The binder covers a continuous patch on one side of its target, a cytidyltransferase-like protein from Micrococcales (the sequence may be a single domain of it). Three pieces of the target's surface meet there. One is an exposed stretch of strand, mostly nonpolar, that offers both side chains and backbone for hydrogen bonding. Beside it runs a helix with positively charged side chains. The third is the flexible start of the chain, a loop containing a proline and a phenylalanine.

The binder is a 68-residue minibinder, a small protein built mainly from helices. It was changed one substitution at a time, and each variant was compared with the best design so far, called the reference. Structures and outcomes alike were computed, not measured, so every effect on binding described here is a prediction.

Target sequence: MSKPFRHGLALGKFYPLHAGYSNLIRKALRQCDEVTVQLLVNSAETNPLKTRLTWLQQEHPNANIVAGVDDSEVDFDSPTAWDEHMRAIERLLPKPIDAAFTSNECSAELVRRLGALWVQVDPG

Starting binder sequence: SVEAALQKLVDEFMEKYKGEESVTKEVMNAEIYKASQIARQFVKDEEEIDEGVIKVILTLMKKYKLRN

In the starting model, the binder's helices 2 and 3 did most of the work. From helix 2, Lys25, Met28 and Asn29 reached the target strand around Leu117 and Trp118, while Tyr33 lay against the target's Gln120. From helix 3, Glu46 and Asp50 formed salt bridges with the target's helix, at Lys27 and, for Asp50, also Arg30. Further along helix 3, Ile54, Ile57 and Leu58 met the target's Pro4, with Ile57 also touching Phe5. Leu66, in the binder's second strand, added a contact with Leu117.

## Round 1: Asp50Asn

The first substitution, Asp50Asn, changed a residue in the middle of helix 3. Predicted binding was far weaker, so the starting design remained the reference. Asp50 had formed salt bridges with the target's Lys27 and Arg30 and had also packed against Arg30. Asparagine is almost the same size but carries no charge, so it cannot form a salt bridge. That loss probably mattered here, opposite two positive side chains. The model did not settle on a reliable placement for the variant, so its new contacts cannot be described.

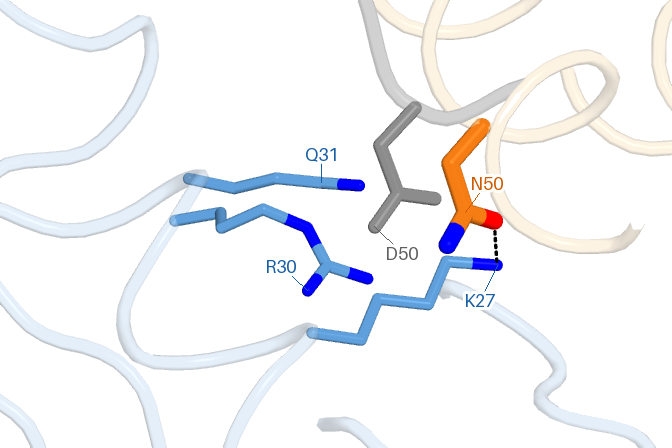
Close-up of Asp50Asn, with the old side chain in gray, the new one in orange and the target's Lys27, Arg30 and Gln31 in blue. Each close-up shows one of several predicted models, with close polar atoms joined by dashes; some don't hold up in repeat predictions, and the text doesn't count them.

## Round 2: Lys25Leu

Lys25Leu replaced a long, charged side chain on helix 2 with a shorter, nonpolar one. Predicted binding was about the same, and the reference did not change. Lys25 had made a hydrogen bond to the backbone of the target's Gly115 while lying against Gly115 and Leu117. Leu25 gave up the hydrogen bond but kept both packing contacts. The likely reading is that nonpolar contact with this part of the strand made up for the lost polar one.

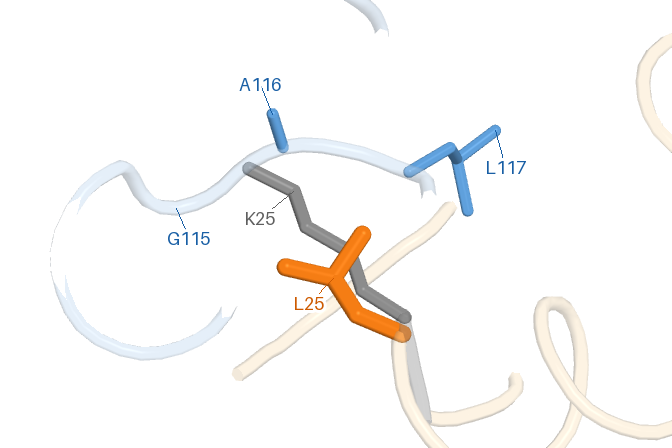
Close-up of Lys25Leu beside the target's Gly115, Ala116 and Leu117.

## Round 3: Ile32Val

Ile32Val trimmed a nonpolar side chain on helix 2 by a single carbon. Predicted binding was weaker, and the substitution was not kept. Ile32 had only grazed the target's Leu117 and Trp118, and Val32 held no lasting contact with the target at all. Two neighbors in the binder, Lys25 and Leu66, also lost their packing on Leu117. Valine's smaller size may have left this area less well filled.

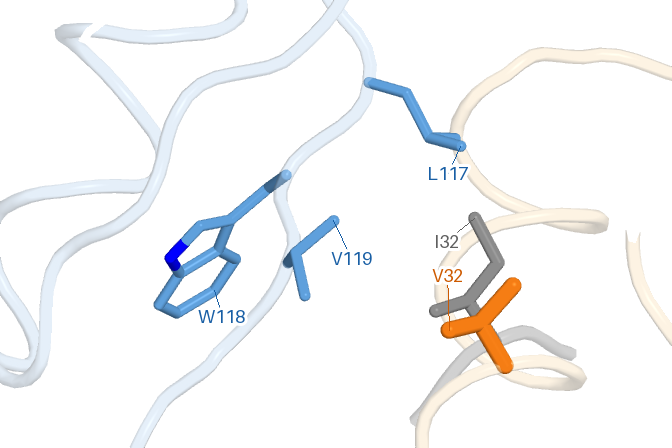
Close-up of Ile32Val near the target's Leu117, Trp118 and Val119.

## Round 4: Met61Phe

Met61Phe put an aromatic ring near the end of helix 3. Predicted binding was stronger, so the design carrying Phe61 became the new reference. Met61 had made only light contact with the target's Pro4, Phe5 and Leu117; Phe61 packed firmly against all three. Nearby, the binder's Leu58 also gained a contact with the target's Ser2. A broad, nonpolar ring suits a site lined by a proline, a phenylalanine and a leucine, which is a plausible reason for the gain.

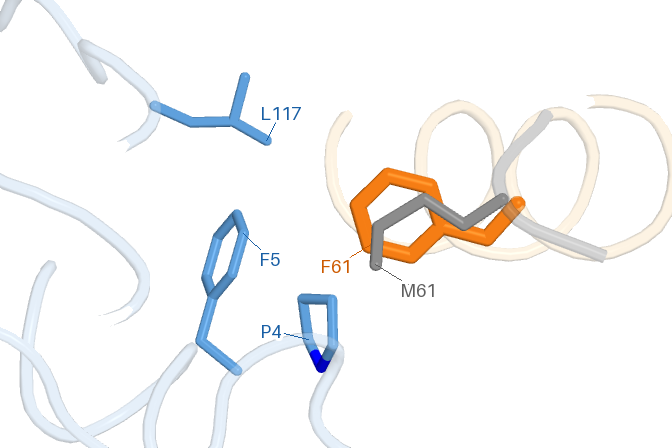
Close-up of Met61Phe with the target's Pro4, Phe5 and Leu117.

## Round 5: Gln37Met

With Phe61 in place, Gln37Met exchanged a polar side chain on helix 2 for a nonpolar one of similar length. Predicted binding was essentially unchanged, and the reference stayed as it was. Neither Gln37 nor Met37 kept a steady contact with the target, which fits the lack of effect.

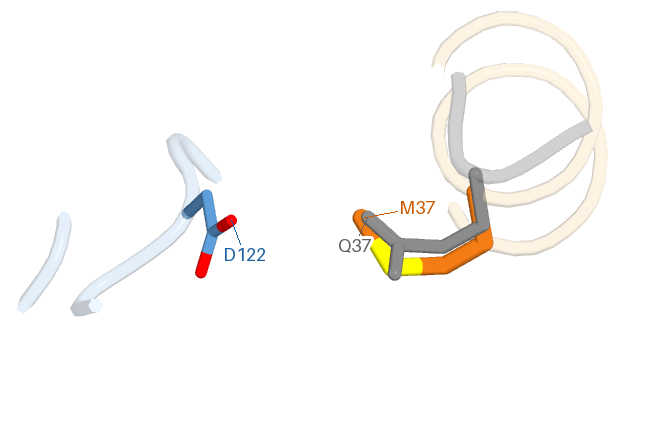
Close-up of Gln37Met, with the target's Asp122 shown.

## Round 6: Ile54Leu

Ile54Leu swapped two nonpolar side chains of equal size but different branching on helix 3. Predicted binding was far weaker, and the reference kept Ile54. Ile54 had packed on the target's Pro4 and Gln31. No dependable pose emerged for the variant, so there were no new contacts to compare. Size and polarity barely differ between the two residues, and the contacts do not explain so large a drop.

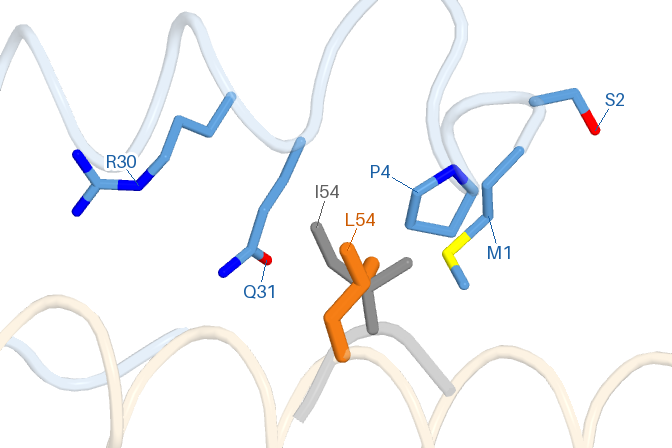
Close-up of Ile54Leu around the target's Met1, Ser2, Pro4, Arg30 and Gln31.

## Round 7: Ile32Glu

Ile32Glu returned to the helix 2 position of round 3, this time with a negatively charged side chain. Predicted binding was far weaker, and Ile32 was retained. In the reference, Ile32 lightly touched the target's Leu117 and Val119. The variant's own position on the target could not be modeled with confidence. A charge placed beside nonpolar side chains, away from water, is usually costly, and that probably contributed.

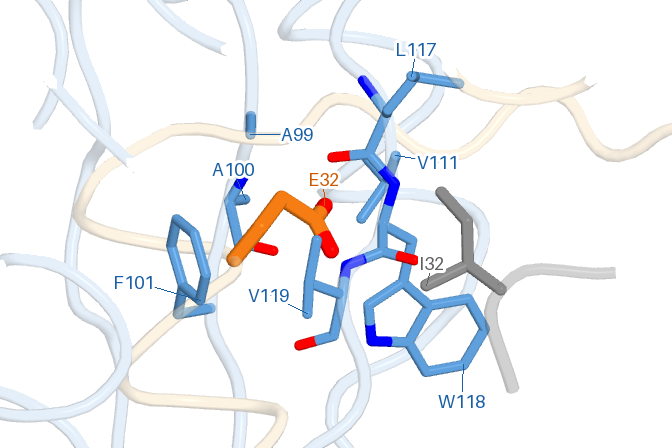
Close-up of Ile32Glu, laid onto the earlier design's pose, near the target's Leu117, Trp118, Val119 and surrounding residues.

## Round 8: Leu58Tyr

Leu58Tyr introduced a larger side chain with a hydroxyl group on helix 3. Predicted binding was far weaker, so Leu58 stayed in the reference. Leu58 had packed on the target's Ser2 and Pro4. Tyr58 still packed on Pro4 and gained hydrogen bonds to the backbone of Ser2 and Lys3, as well as one to Ser2 itself. Meanwhile, the binder's Phe61 lost its contact with Pro4. The added bulk may have disturbed the nonpolar packing here, at a cost the new hydrogen bonds did not repay.

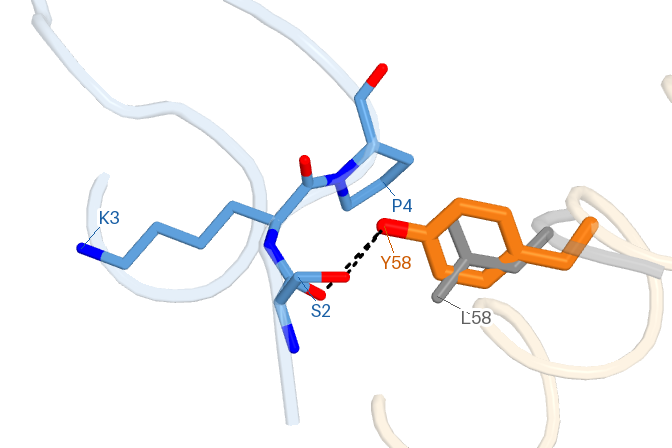
Close-up of Leu58Tyr at the target's Ser2, Lys3 and Pro4.

## Round 9: Asn29Ser

Asn29Ser shortened a polar side chain on helix 2, facing the target strand. Predicted binding was far stronger, and the design with both Phe61 and Ser29 became the reference. Asn29 had packed on the target's Leu117 and Trp118 and had hydrogen-bonded to the backbone of Trp118. Ser29 kept the hydrogen bond and the packing on Trp118 but not the contact with Leu117. Elsewhere, the binder's Tyr33 gained packing and a hydrogen bond with the target's Asp122, and Lys55 came to rest on Met1. Perhaps the smaller side chain allowed a closer overall fit while still satisfying the strand's backbone.

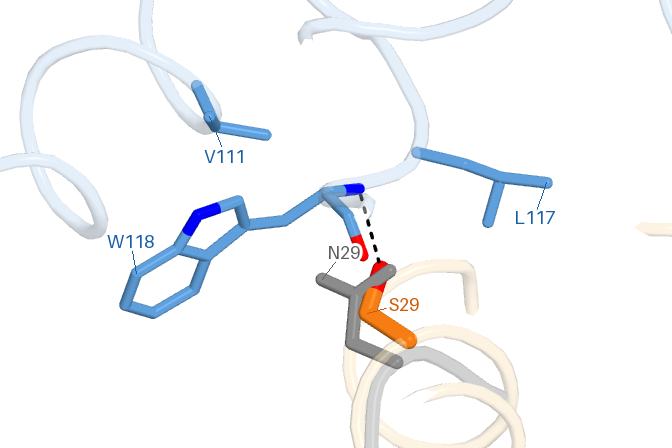
Close-up of Asn29Ser with the target's Val111, Leu117 and Trp118.

## Round 10: Leu66Asn

Leu66Asn placed a polar side chain in the binder's second strand, near the end of the chain. Predicted binding held level, and the reference kept Leu66. Both residues packed on the target's Leu117. That preserved contact may be why the change in polarity made so little difference.

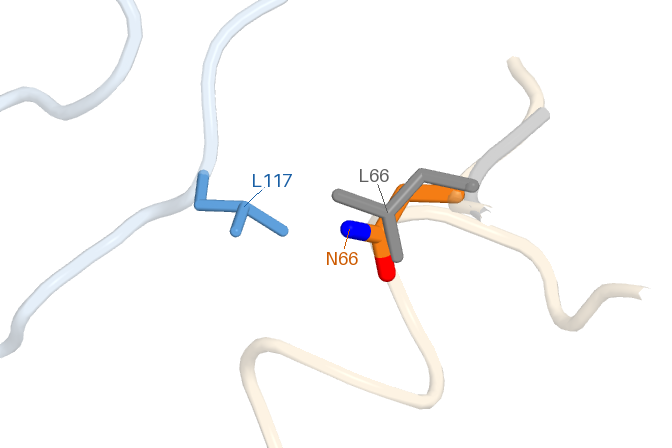
Close-up of Leu66Asn beside the target's Leu117.

## Round 11: Ile54Leu

Ile54Leu was tried again, now alongside Phe61 and Ser29. Predicted binding was once more far weaker, and Ile54 remained. In this reference Ile54 packed on the target's Met1, Pro4 and Gln31; Leu54 kept the first two contacts and lost Gln31. Among the binder's other residues, Leu58 gained a contact with Met1, while Ile32 lost one with Val119. These are modest shifts, and they do not account for the size of the effect.

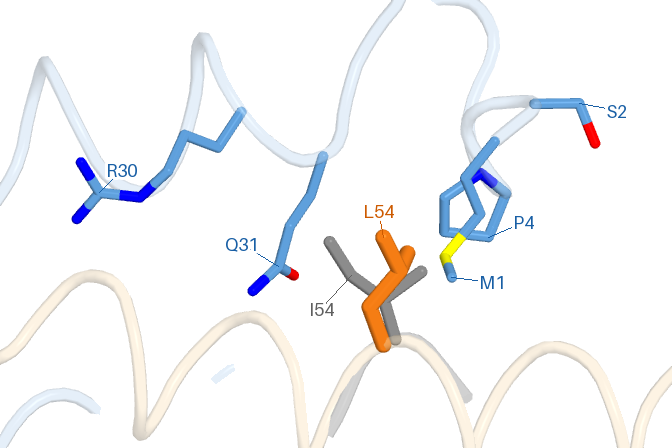
Close-up of Ile54Leu in the later reference, with the target's Met1, Ser2, Pro4, Arg30 and Gln31.

## Round 12: Asp50Trp

Asp50Trp put a large aromatic side chain where round 1 had tested a small neutral one. Predicted binding was weaker, and Asp50 was kept. Trp50 packed widely, on the target's Lys27, Gln31, Val119, Gln120 and Val121, but the salt bridges from Asp50 to Lys27 and Arg30 were gone. The binder's Glu47 picked up a salt bridge with Arg30, and Lys25 and Ile54 gained packing on Ala116 and Arg30. Against that, Tyr33 lost both its contacts with Asp122. As with asparagine, the loss of negative charge at this position is a likely part of the cost.

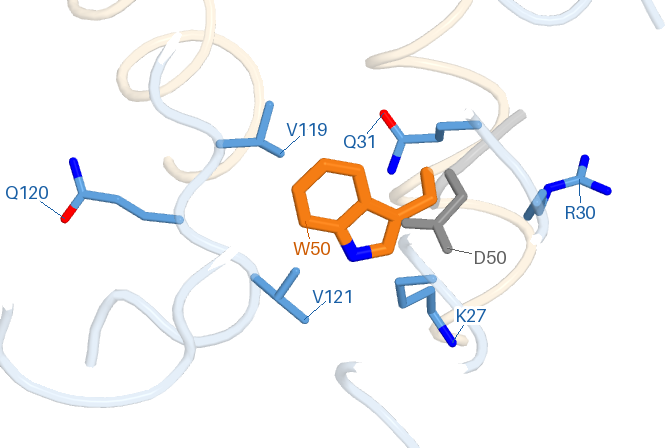
Close-up of Asp50Trp among the target's Lys27, Arg30, Gln31, Val119, Gln120 and Val121.

## Round 13: Glu47Gln

Glu47Gln removed a negative charge from helix 3 while nearly preserving the side chain's size. Predicted binding did not move noticeably, and the reference stood. Glu47 had packed on the target's Arg30 without forming a salt bridge, and Gln47 packed there too. The binder's Asp50 also gained packing on Lys27. Since the contact survived without the charge, the charge itself was probably of little importance.

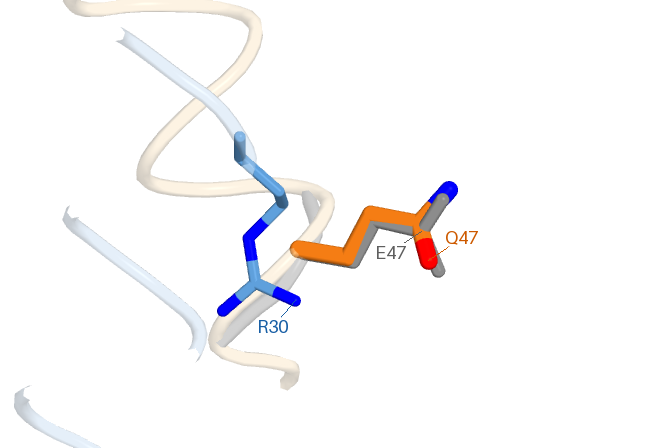
Close-up of Glu47Gln against the target's Arg30.

## Round 14: Glu47Leu

Glu47Leu went further at the same position, replacing the charged side chain with a nonpolar one. Predicted binding was again about the same, and Glu47 stayed. Leu47 still packed on the target's Arg30. Charged, polar and nonpolar side chains could all make this contact, so simple packing seems to be enough.

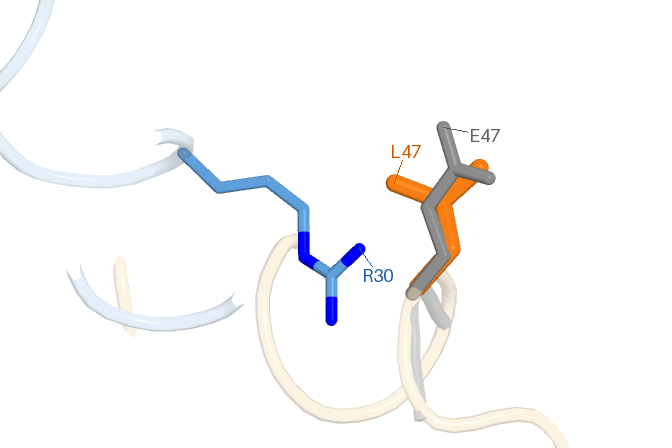
Close-up of Glu47Leu against the target's Arg30.

## Round 15: Arg40Asp

Arg40Asp reversed the charge of a residue toward the end of helix 2. Predicted binding was unaltered to any meaningful degree, and the reference kept Arg40. Arg40 had sat near the target's Lys27, a pairing of like charges that would be expected to repel slightly. Asp40 removed that pairing but made no steady contact of its own. The original repulsion was therefore probably minor.

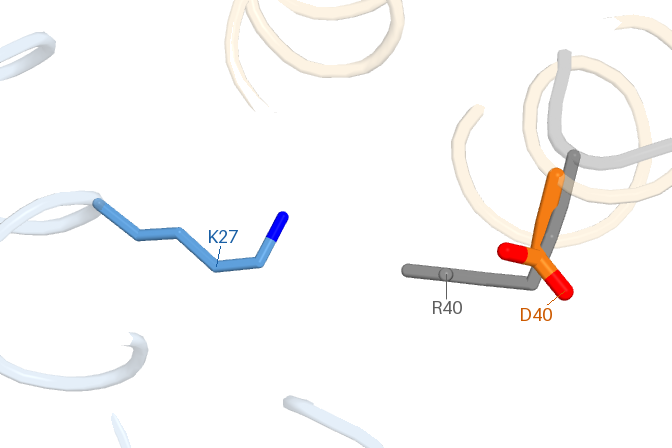
Close-up of Arg40Asp near the target's Lys27.

## Round 16: Lys8Glu

Lys8Glu reversed a charge on helix 1. Predicted binding was much as before, and Lys8 was retained. Neither side chain had a steady contact with the target, so little direct effect would be expected.

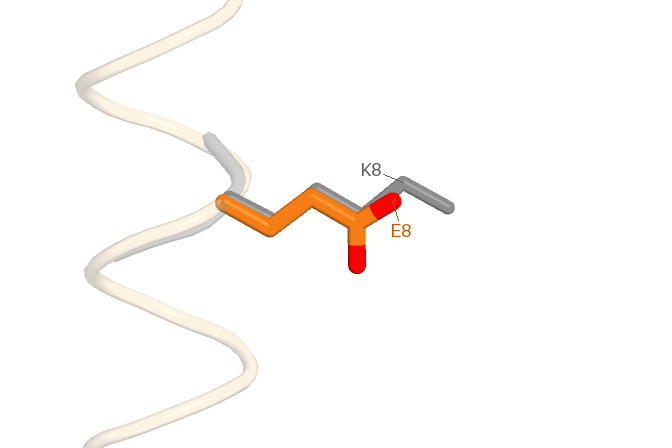
Close-up of Lys8Glu, with no target residue near enough to be drawn.

## Round 17: Ala30Lys

Ala30Lys added a long, positively charged side chain to helix 2. Predicted binding showed no clear change, and the reference kept Ala30. Although its neighbor Ser29 met the target, residue 30 made no steady contact either as alanine or as lysine. That fits the flat result.

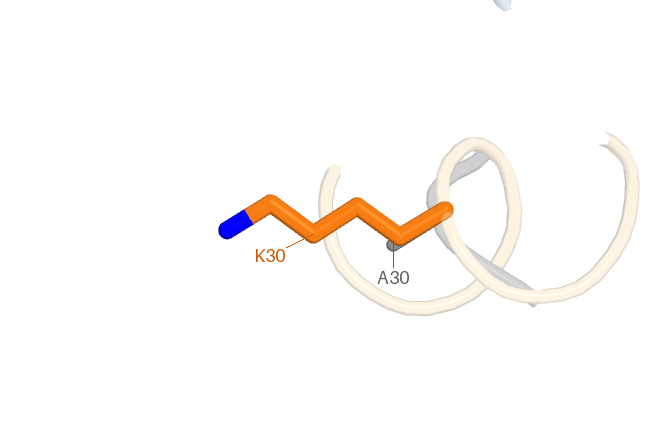
Close-up of Ala30Lys, with no target residue near enough to be drawn.

## Round 18: Ile54Arg

Ile54Arg brought a long, charged side chain to the position where leucine had been tried twice. Predicted binding was about equal to the reference, which kept Ile54. Arg54 still packed on the target's Pro4 but no longer on Met1 or Gln31. In exchange, its side chain hydrogen-bonded to the backbone of Arg30, and the backbone of the binder's Asp50 hydrogen-bonded to Gln31. These polar contacts may have offset the lost packing.

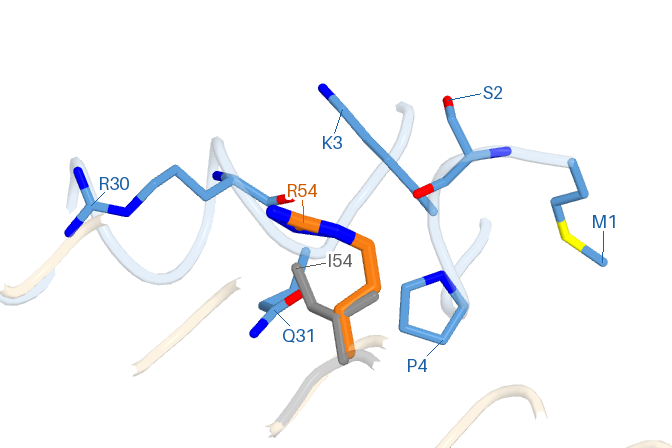
Close-up of Ile54Arg with the target's Met1, Ser2, Lys3, Pro4, Arg30 and Gln31.

## Round 19: Lys55Leu

Lys55Leu replaced a charged side chain on helix 3 with a nonpolar one. Predicted binding was comparable, and Lys55 stayed in the reference. Both residues packed on the target's Met1, so the contact apparently did not depend on the charge.

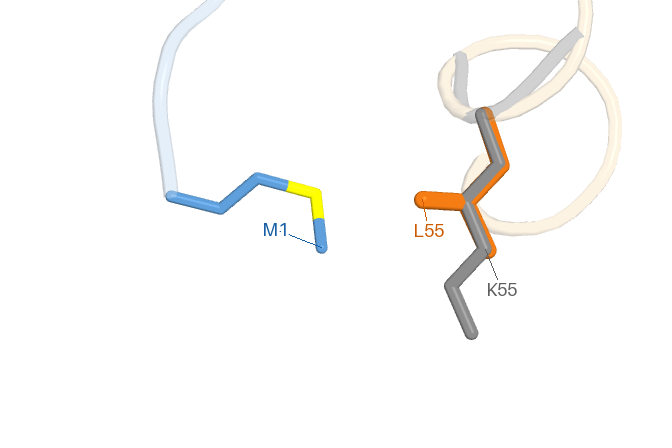
Close-up of Lys55Leu beside the target's Met1.

## The resulting design

The best design overall was the reference set in round 9, which carried Met61Phe + Asn29Ser. Its predicted binding was far stronger than that of the starting design, and its modeled interface was confident.

Final binder sequence: SVEAALQKLVDEFMEKYKGEESVTKEVMSAEIYKASQIARQFVKDEEEIDEGVIKVILTLFKKYKLRN

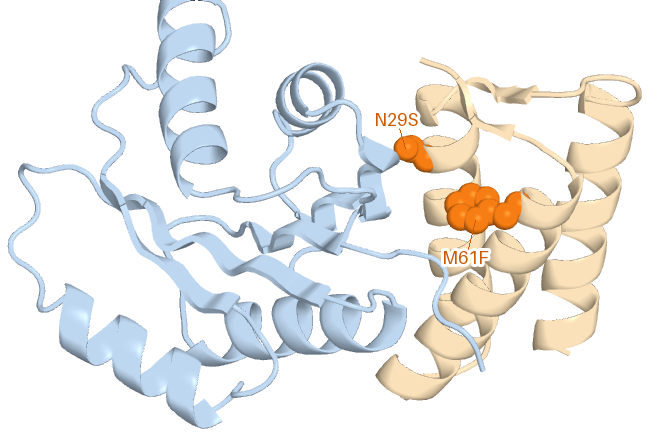
The whole final complex, with the target in pale blue, the binder in pale orange and the side chains of Met61Phe and Asn29Ser as orange spheres.

## What this target wants from a binder

The predictions favor a binder that meets each part of the surface with a different chemistry. Against the target's Lys27 and Arg30, they favor a negative charge at binder position 50: both neutral replacements were predicted to be worse, even the tryptophan that packed widely. Glu46 also formed a salt bridge with Lys27, but it was never varied, so its importance is untested. Position 47 needed only to rest on Arg30, whether or not it was charged.

Along the target strand, a small polar side chain at position 29 was favored, one that still reached the backbone of Trp118. Position 32 favored isoleucine; the smaller valine was predicted to be worse and the charged glutamate much worse. Positions 25 and 66 were more forgiving, provided that packing on Leu117 was kept.

At the start of the target chain, the predictions favor nonpolar packing: an aromatic ring at position 61 against Pro4, Phe5 and Leu117, and leucine rather than the bulkier tyrosine at position 58. Position 54 calls for caution. Isoleucine and arginine were predicted to be about equal, yet leucine was far worse twice, and no simple rule of size or polarity covers all three.

What the predictions advise against is removing the charge at position 50, putting a charge at position 32, or adding bulk at position 58 for the sake of extra hydrogen bonds. Changes at positions 8, 30 and 37, which had no steady contact with the target, brought no clear benefit. More contacts did not reliably mean stronger predicted binding; what counted more was whether a substitution preserved the contacts already working around it.